# Fitting a minibinder to a clostridial sigma factor

The surface this binder covers is mostly helical, with a stretch of loop alongside, and it mixes hydrophobic side chains with charged and polar ones. It belongs to a sigma-70 family RNA polymerase sigma factor from Clostridium, and the sequence may represent just one domain. The binder has 92 residues, arranged as two helices joined by a loop.

Target sequence: MDKVKKTELLLKEYTFLCSKIQNLELEIETLKDIRNYQGDGGLAGVNYNKIPTSKTYKITSIVENELISNINLISKYEYELNTMKKLKQKVENALTALKERDKKIIQLFYFNKISNKEVAKVIDLTEQGLSKAKRKIINQMSEIIFVS

Starting binder: NEEIEELKEAKEIIEKLIEVVKKLQEKLDEIFEKQLEEILENVEDEDEKEEKKHELKVEYLTRNGAYNQQISKYKALLSLAEELLEEEEEEQ

Co-folded model of the target and the binder:
Amino acid sequence: MDKVKKTELLLKEYTFLCSKIQNLELEIETLKDIRNYQGDGGLAGVNYNKIPTSKTYKITSIVENELISNINLISKYEYELNTMKKLKQKVENALTALKERDKKIIQLFYFNKISNKEVAKVIDLTEQGLSKAKRKIINQMSEIIFVS
Amino acid sequence: NEEIEELKEAKEIIEKLIEVVKKLQEKLDEIFEKQLEEILENVEDEDEKEEKKHELKVEYLTRNGAYNQQISKYKALLSLAEELLEEEEEEQ
Repeated sequence: MDKVKKTELLLKEYTFLCSKIQNLELEIETLKDIRNYQGDGGLAGVNYNKIPTSKTYKITSIVENELISNINLISKYEYELNTMKKLKQKVENALTALKERDKKIIQLFYFNKISNKEVAKVIDLTEQGLSKAKRKIINQMSEIIFVS
Repeated sequence: NEEIEELKEAKEIIEKLIEVVKKLQEKLDEIFEKQLEEILENVEDEDEKEEKKHELKVEYLTRNGAYNQQISKYKALLSLAEELLEEEEEEQ
């Protein structure tokens, strides 16, 4: 897929990406309460050297595995969050390179989903002029986002 | 009593796990309502609006269903821990 098409897709999905980042941050924050039980007297204080025939050992081992699984999920989510934040930053760096008019065009059309006709009115361009401007802006942004 | 303390601690951890998943469900409900409102306010094309609403609803039902299954699993485990704790306390 060429970088111009990728750039346009990213701009269409930018507000969704921002929402996913916020949601994942909230999920990570909520899950972190579980880490308190790993190091401070939860099952970390339980003697795991007992003979495995104890009926309590079966349930304590199941609970320990669930605690570990949820802690590993935090690490997985933090990796995904970092990846999404890097992509968001690339889009924002490209936006910073634009003239104020061109940045406003992207904000109105791609982020706020305002029609071509209405954006053209706000920017004081014909619809033809807006389409040319959008193509030029996407080409410029694609060179910044996809450095290769 | 070592076994009683171990079961009490396991029960406490299971209760915390249930609490965390329920908090995740509450945040999911809030996120769904906010994202639905954004679609209704910001998407002008009727066909695109319906497509985005459908995609959002599918994602919500999938994630909420997974949380419900996780809570059900933890409640079953909690019941088992409580049964074992009662047995150990009766043997004392």

Every structure and outcome here comes from computational prediction, not from measurement. Each step makes paired substitutions in the binder and is compared with the best design so far.

## The binder's N-terminal tip and loop

Q: What does E3F+E6Q do at the start of helix 1?

A: The design ranks worse and is set aside. Binder E3 rests on target T56, whereas phenylalanine shifts to target P52 and T53. Glutamine at 6 gives up a salt bridge to target K50 and only grazes its surroundings, although binder E2 takes over that bridge.

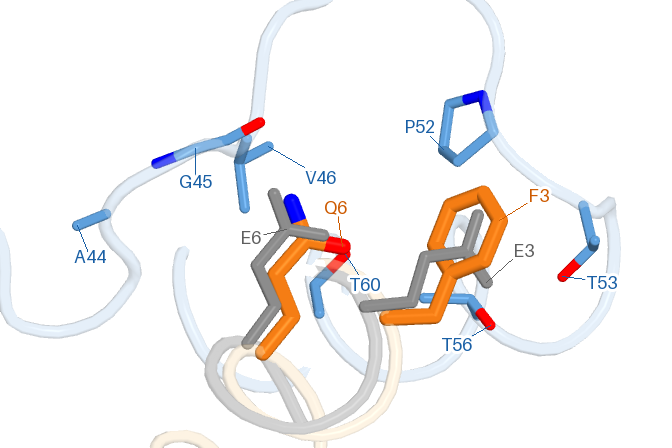
E6Q and E3F near target V46, P52, T53, T56 and T60, with old side chains gray, new ones orange and target residues blue. Throughout, dashed lines are the polar contacts of just the one model drawn; a bond that most other predictions lack is treated as absent in the text.

Q: How does E2Y+V43G, at the tip and in the loop, compare?

A: It ranks better, and both substitutions carry forward. Tyrosine lies against target K50, which glutamate hardly reached. Binder V43 had no lasting contact, but glycine makes a backbone-to-backbone hydrogen bond with target N112, perhaps because it lets the loop bend more freely. Binder E44 also gains a hydrogen bond to target S115.

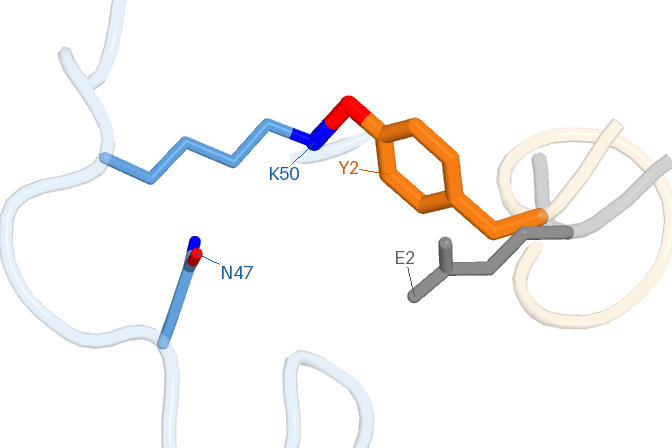
E2Y beside target N47 and K50.

## Along helix 1

Q: What comes of Q35E+K52D, one in each helix?

A: This ranks worse, so neither stays. Glutamate at 35 brushes target N23, much as glutamine brushed S19 and N23. Aspartate at 52 removes a positive charge near target K113 but finds no partner. Relieving that repulsion sounds helpful, and the contacts do not explain the decline.

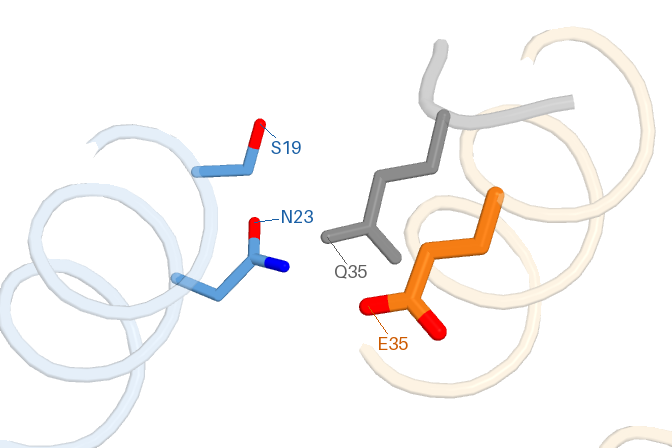
Q35E near target S19 and N23.

Q: And Y2Q+V20I, at the tip and middle of helix 1?

A: The pair ranks worse and is dropped. Glutamine still meets target K50. Valine at 20 nestles among target T30, L31 and I34, while isoleucine touches D33 instead, suggesting that the extra carbon fits this hydrophobic spot poorly.

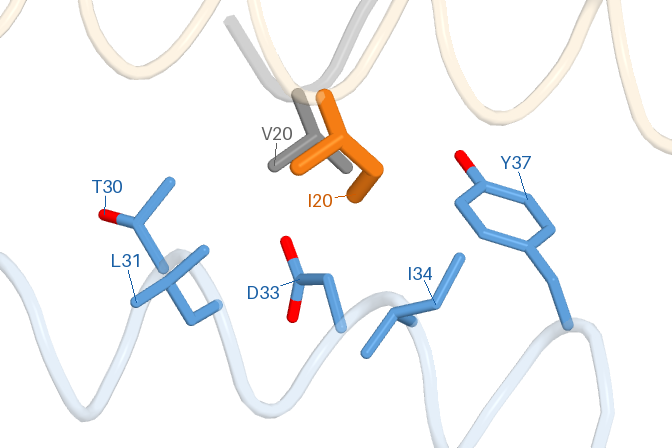
V20I among target T30, L31, D33, I34 and Y37.

Q: Where does E6V+K27H, both in helix 1, leave the design?

A: It ranks better and becomes the best design so far. Binder E6 by now only skims target T56 and T60; valine does likewise and also grazes L43, without bringing a charge. Histidine retains lysine's contact with target L26 and adds a hydrogen bond to T30. Either substitution could be responsible.

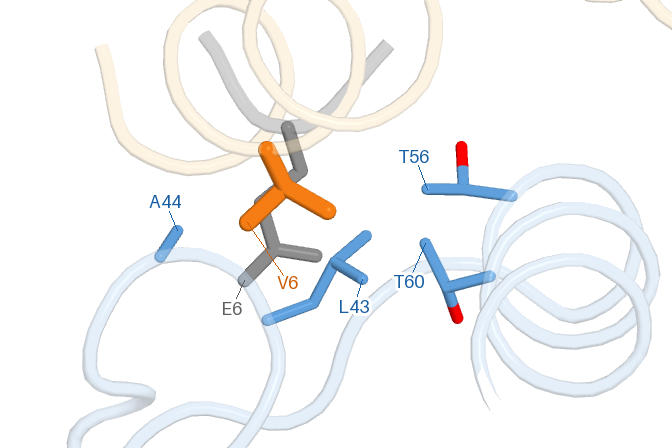
E6V near target L43, A44, T56 and T60.

Q: What about I31Y+L84A, late in each helix?

A: The result ranks better, and both are kept. Isoleucine at 31 reaches only target N23, while tyrosine spreads across S19, K20 and N23, plausibly because a flat ring covers this polar surface well. Alanine at 84 loses leucine's contact with target I59 but stays against K55, which gains a salt bridge from binder E87.

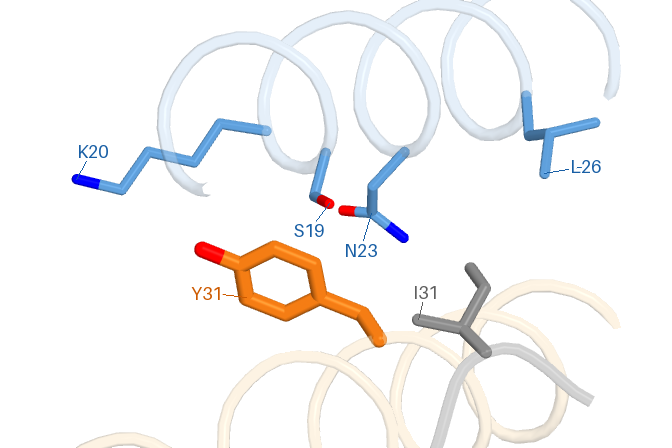
I31Y beside target S19, K20, N23 and L26.

## The central patch and its flanks

Q: How does I13F+K16E fare, on neighbouring turns of helix 1?

A: It ranks worse and is not kept. Phenylalanine holds on to target V63 and L67 but trades Y37 and L43 for I34 and Q38. Binder K16 lies against target Y37 and forms a salt bridge with D33. Glutamate loses both interactions and puts acid near acid, a likely cost.

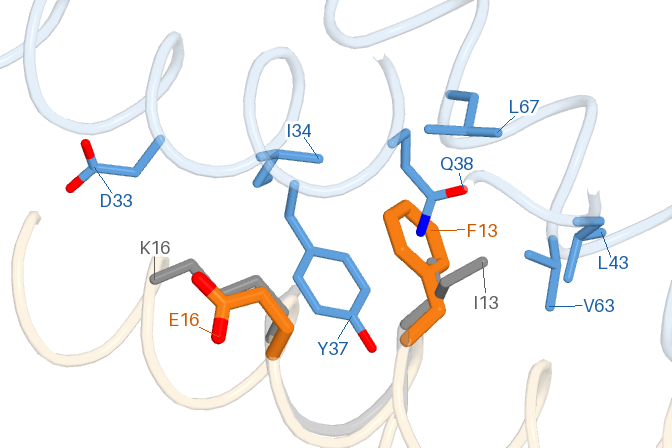
I13F and K16E around target D33, I34, Y37, Q38, L43, V63 and L67.

Q: What follows from A10Y+E38N, far apart on helix 1?

A: The ranking is about the same, so the best design so far stands. Where alanine made only glancing contact, tyrosine meets target G42, T60, V63 and E64, hydrogen bonding to the last. Asparagine keeps glutamate's contact with target F16 and adds hydrogen bonds to T15. However, binder V6 and E9 lose contact with the target loop, which may offset these gains.

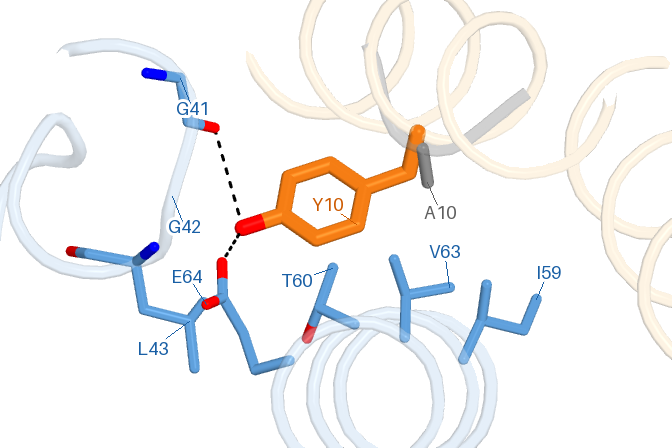
A10Y among target G42, L43, T60, V63 and E64.

Q: What happens with Y31T+A84W?

A: This version ranks worse and is discarded. Threonine touches only target N23, surrendering the ring's reach to S19 and K20. Tryptophan regains target I59 alongside K55, but far away, binder E3 and L7 come off target T56. Lost coverage at 31, bulk at 84, or both could matter.

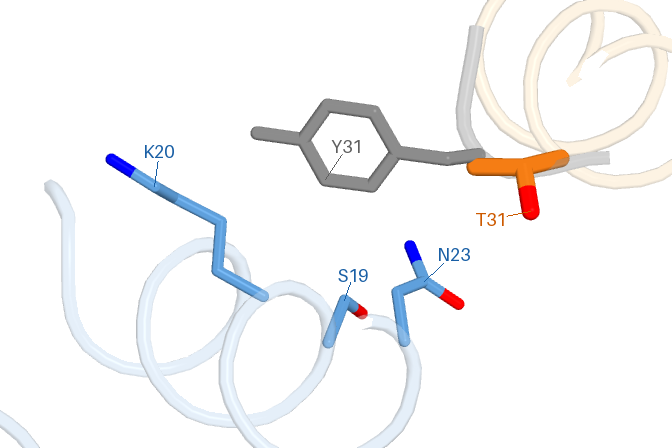
Y31T near target S19, K20 and N23.

Q: What is the effect of E12M+E44D, in helix 1 and the loop?

A: The design ranks about level, and neither is adopted. Methionine loses glutamate's contact with target Y37. At 44, glutamate has no consistent partner in this model, and aspartate just brushes target S115. Both positions seem peripheral.

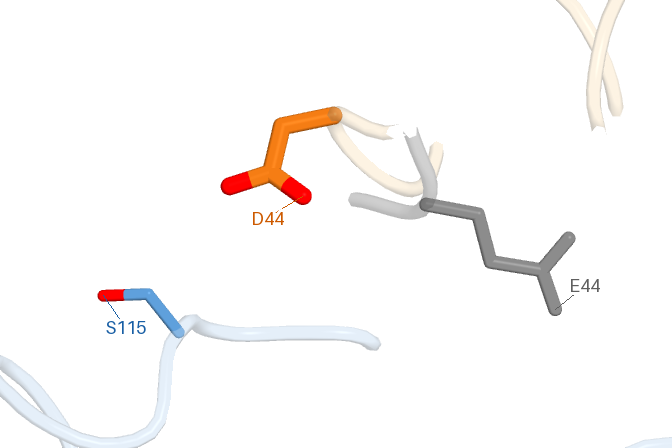
E44D near target S115, with the old binder laid onto the new pose.

Q: How do the adjacent substitutions E12V+I13R turn out?

A: They leave the ranking essentially unchanged and are not carried on. Valine touches target Y37, as glutamate did. Arginine loses target L43 but keeps V63 and L67, hydrogen bonds to the backbone of Y37 and forms a salt bridge with E64. Its long stem apparently stands in for isoleucine while its charge finds a partner.

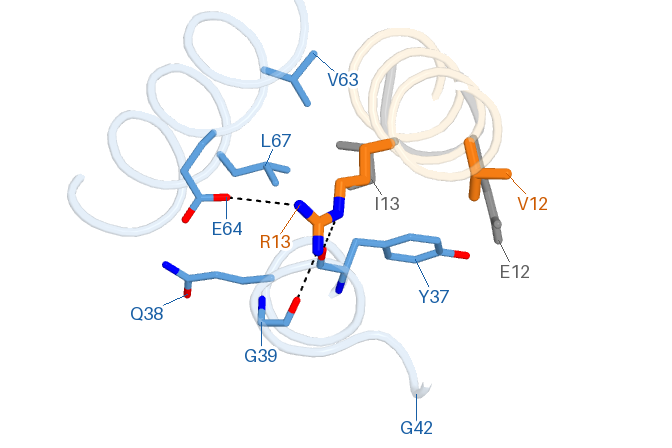
I13R and E12V around target Y37, V63, E64 and L67.

Q: And L7K+Q35W, toward opposite ends of helix 1?

A: Together they rank worse and are rejected. Leucine at 7 sits against target T56, which lysine scarcely reaches, so a useful nonpolar contact may be lost. Tryptophan meets target F16, which glutamine already does in the best design so far, and its bulk brings no new partner.

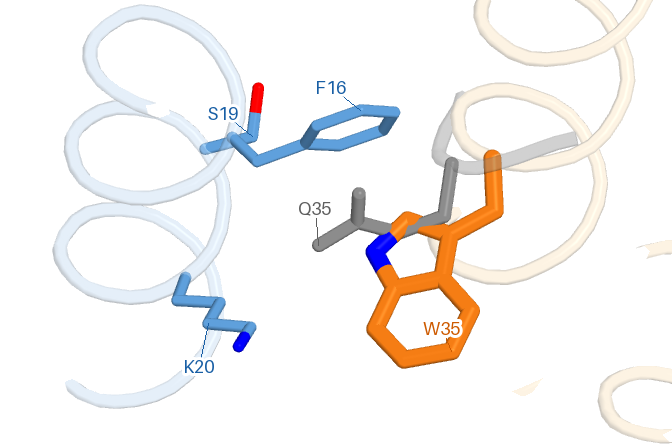
Q35W beside target F16, S19 and K20.

Q: What does E3T+L80Y bring, near the binder's two ends?

A: It ranks much the same, and neither is retained. Threonine stays against target P52 and T56 but lacks glutamate's hydrogen bonds to T56 and the backbone of T53. Tyrosine at 80 settles onto target K55 and I59, which leucine only skimmed. Loss and gain may cancel.

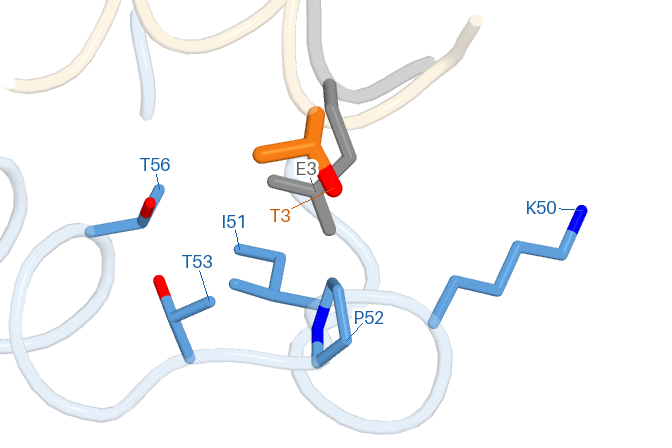
E3T near target K50, P52, T53 and T56.

## The target's loops and the face around its S19

Q: Where does E9K+Q35N, both in helix 1, land?

A: It ranks better, and both join the best design so far. Lysine keeps glutamate's contacts with target G42 and L43, extends to V46 and hydrogen bonds to the backbone of G41, a bond its amino group is suited to donate. The shorter asparagine exchanges contact with target F16 for a hydrogen bond to S19. Binder R63 also gains one to target N23, and the credit cannot be divided.

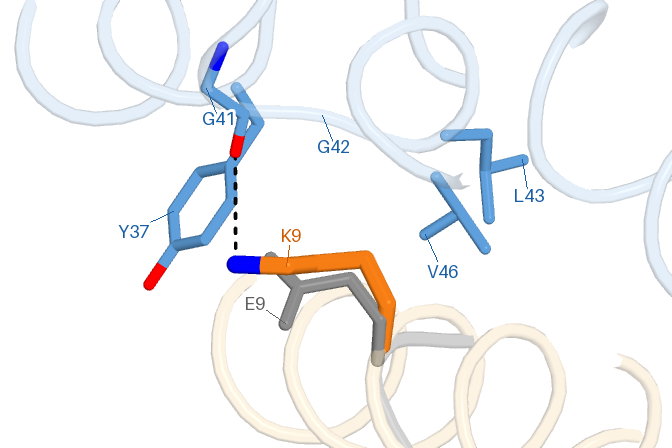
E9K beside target Y37, G41, G42, L43 and V46.

Q: What do K34R+N42F do, in helix 1 and the loop?

A: The ranking hardly moves, so both are left out. Lysine at 34 only grazes target Q22, whereas arginine hydrogen bonds to S19. Phenylalanine adds target K113 to asparagine's contact with N112, while binder E44 loses its hydrogen bond to target S115.

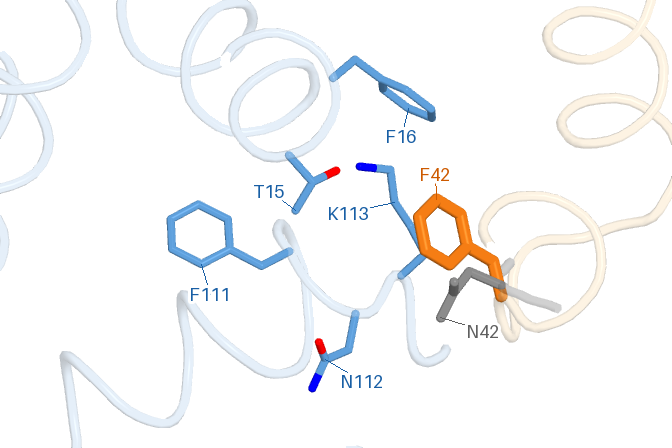
N42F near target F16, F111, N112 and K113.

Q: What about the pairing K34R+E44I?

A: It ranks about even and is not taken forward. Arginine again bonds to target S19, now through the target's backbone too. Isoleucine replaces glutamate's hydrogen bond to target S115 with nonpolar contact against K113. Neither pairing suggests much benefit from arginine at 34.

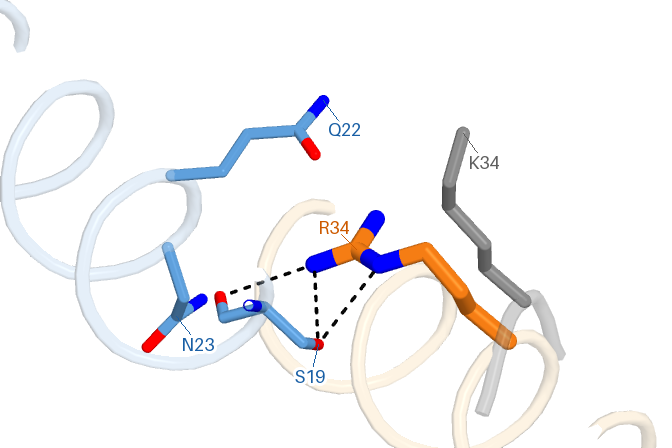
K34R beside target S19, Q22 and N23.

Q: How does I13A+N42F compare?

A: There is no real change in rank, and the best design so far remains. Alanine stays near target Y37 and L43 but cannot reach V63 or L67. Phenylalanine at 42 touches target K113 instead of N112. The contacts do not explain why shrinking residue 13 costs so little.

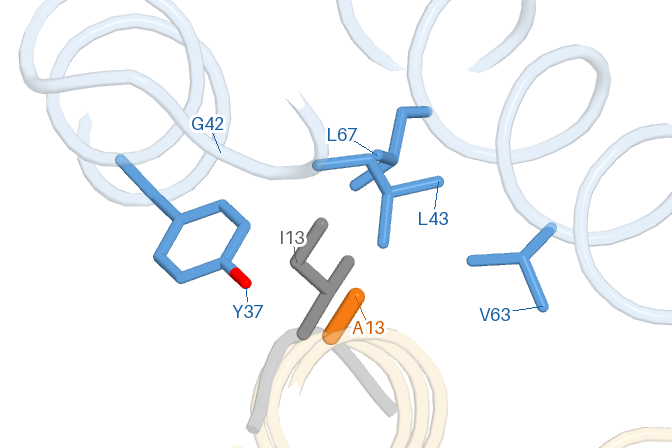
I13A among target Y37, G42, L43, V63 and L67.

Q: What results from Y31L+R63E, one in each helix?

A: The design ranks worse, and both are dropped. Leucine, like isoleucine and threonine at 31, reaches only target N23. Binder R63 forms a salt bridge with target E27 and a hydrogen bond with N23; glutamate loses both, probably repelled by E27. Either loss could account for the result.

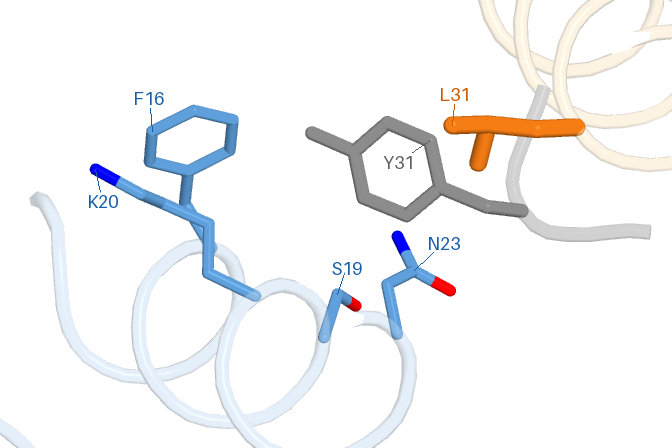
Y31L near target F16, S19, K20 and N23.

## What this target wants

The best design overall comes from the E9K+Q35N step and also carries E2Y+V43G, E6V+K27H and I31Y+L84A. It ranks far better than the start, and its interface is predicted with confidence.

Final binder: NYEIEVLKKAKEIIEKLIEVVKKLQEHLDEYFEKNLEEILENGEDEDEKEEKKHELKVEYLTRNGAYNQQISKYKALLSLAEEALEEEEEEQ

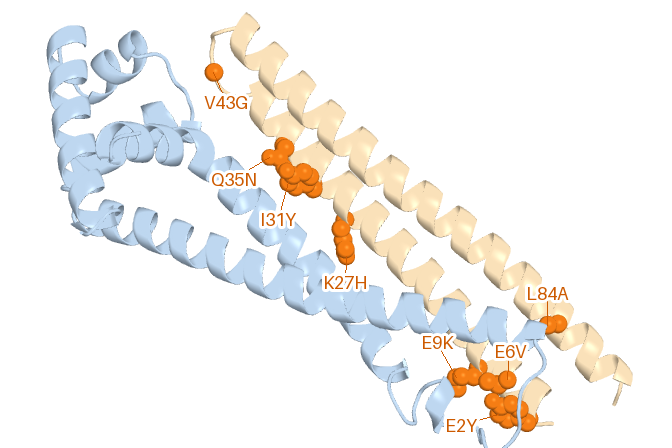
The whole final complex, with the target pale blue, the binder pale orange and side chains that differ from the start as orange spheres.

Because substitutions come in pairs, preferences at single positions are inferences. The predictions favor a hydrophobic stripe along helix 1: binder V6 against target V46 and T60, L7 against T56, I14 against V63, and L17 and V20 against I34. Binder position 13 is more forgiving, accepting isoleucine, arginine or alanine, though the design with phenylalanine ranks worse. On helix 2, binder L77 and L80 cover target I62 and I59, and alanine suffices at 84.

Around that stripe, the models favor tyrosine at binder positions 2 and 31, glycine in the loop at 43, and well-placed hydrogen bond donors: binder K9 to the backbone of target G41, H27 to T30, and N35 to S19. They also favor complementary charges, with binder K16, R63, K73 and E87 facing target D33, E27, E66 and K55 respectively.

The predictions argue against acids at binder positions 16 and 63, lysine at 7, a larger side chain at 20 and giving up the ring at 31. Extra contacts from binder positions 10, 34, 38 and 42 bring no clear predicted gain in the pairings tried.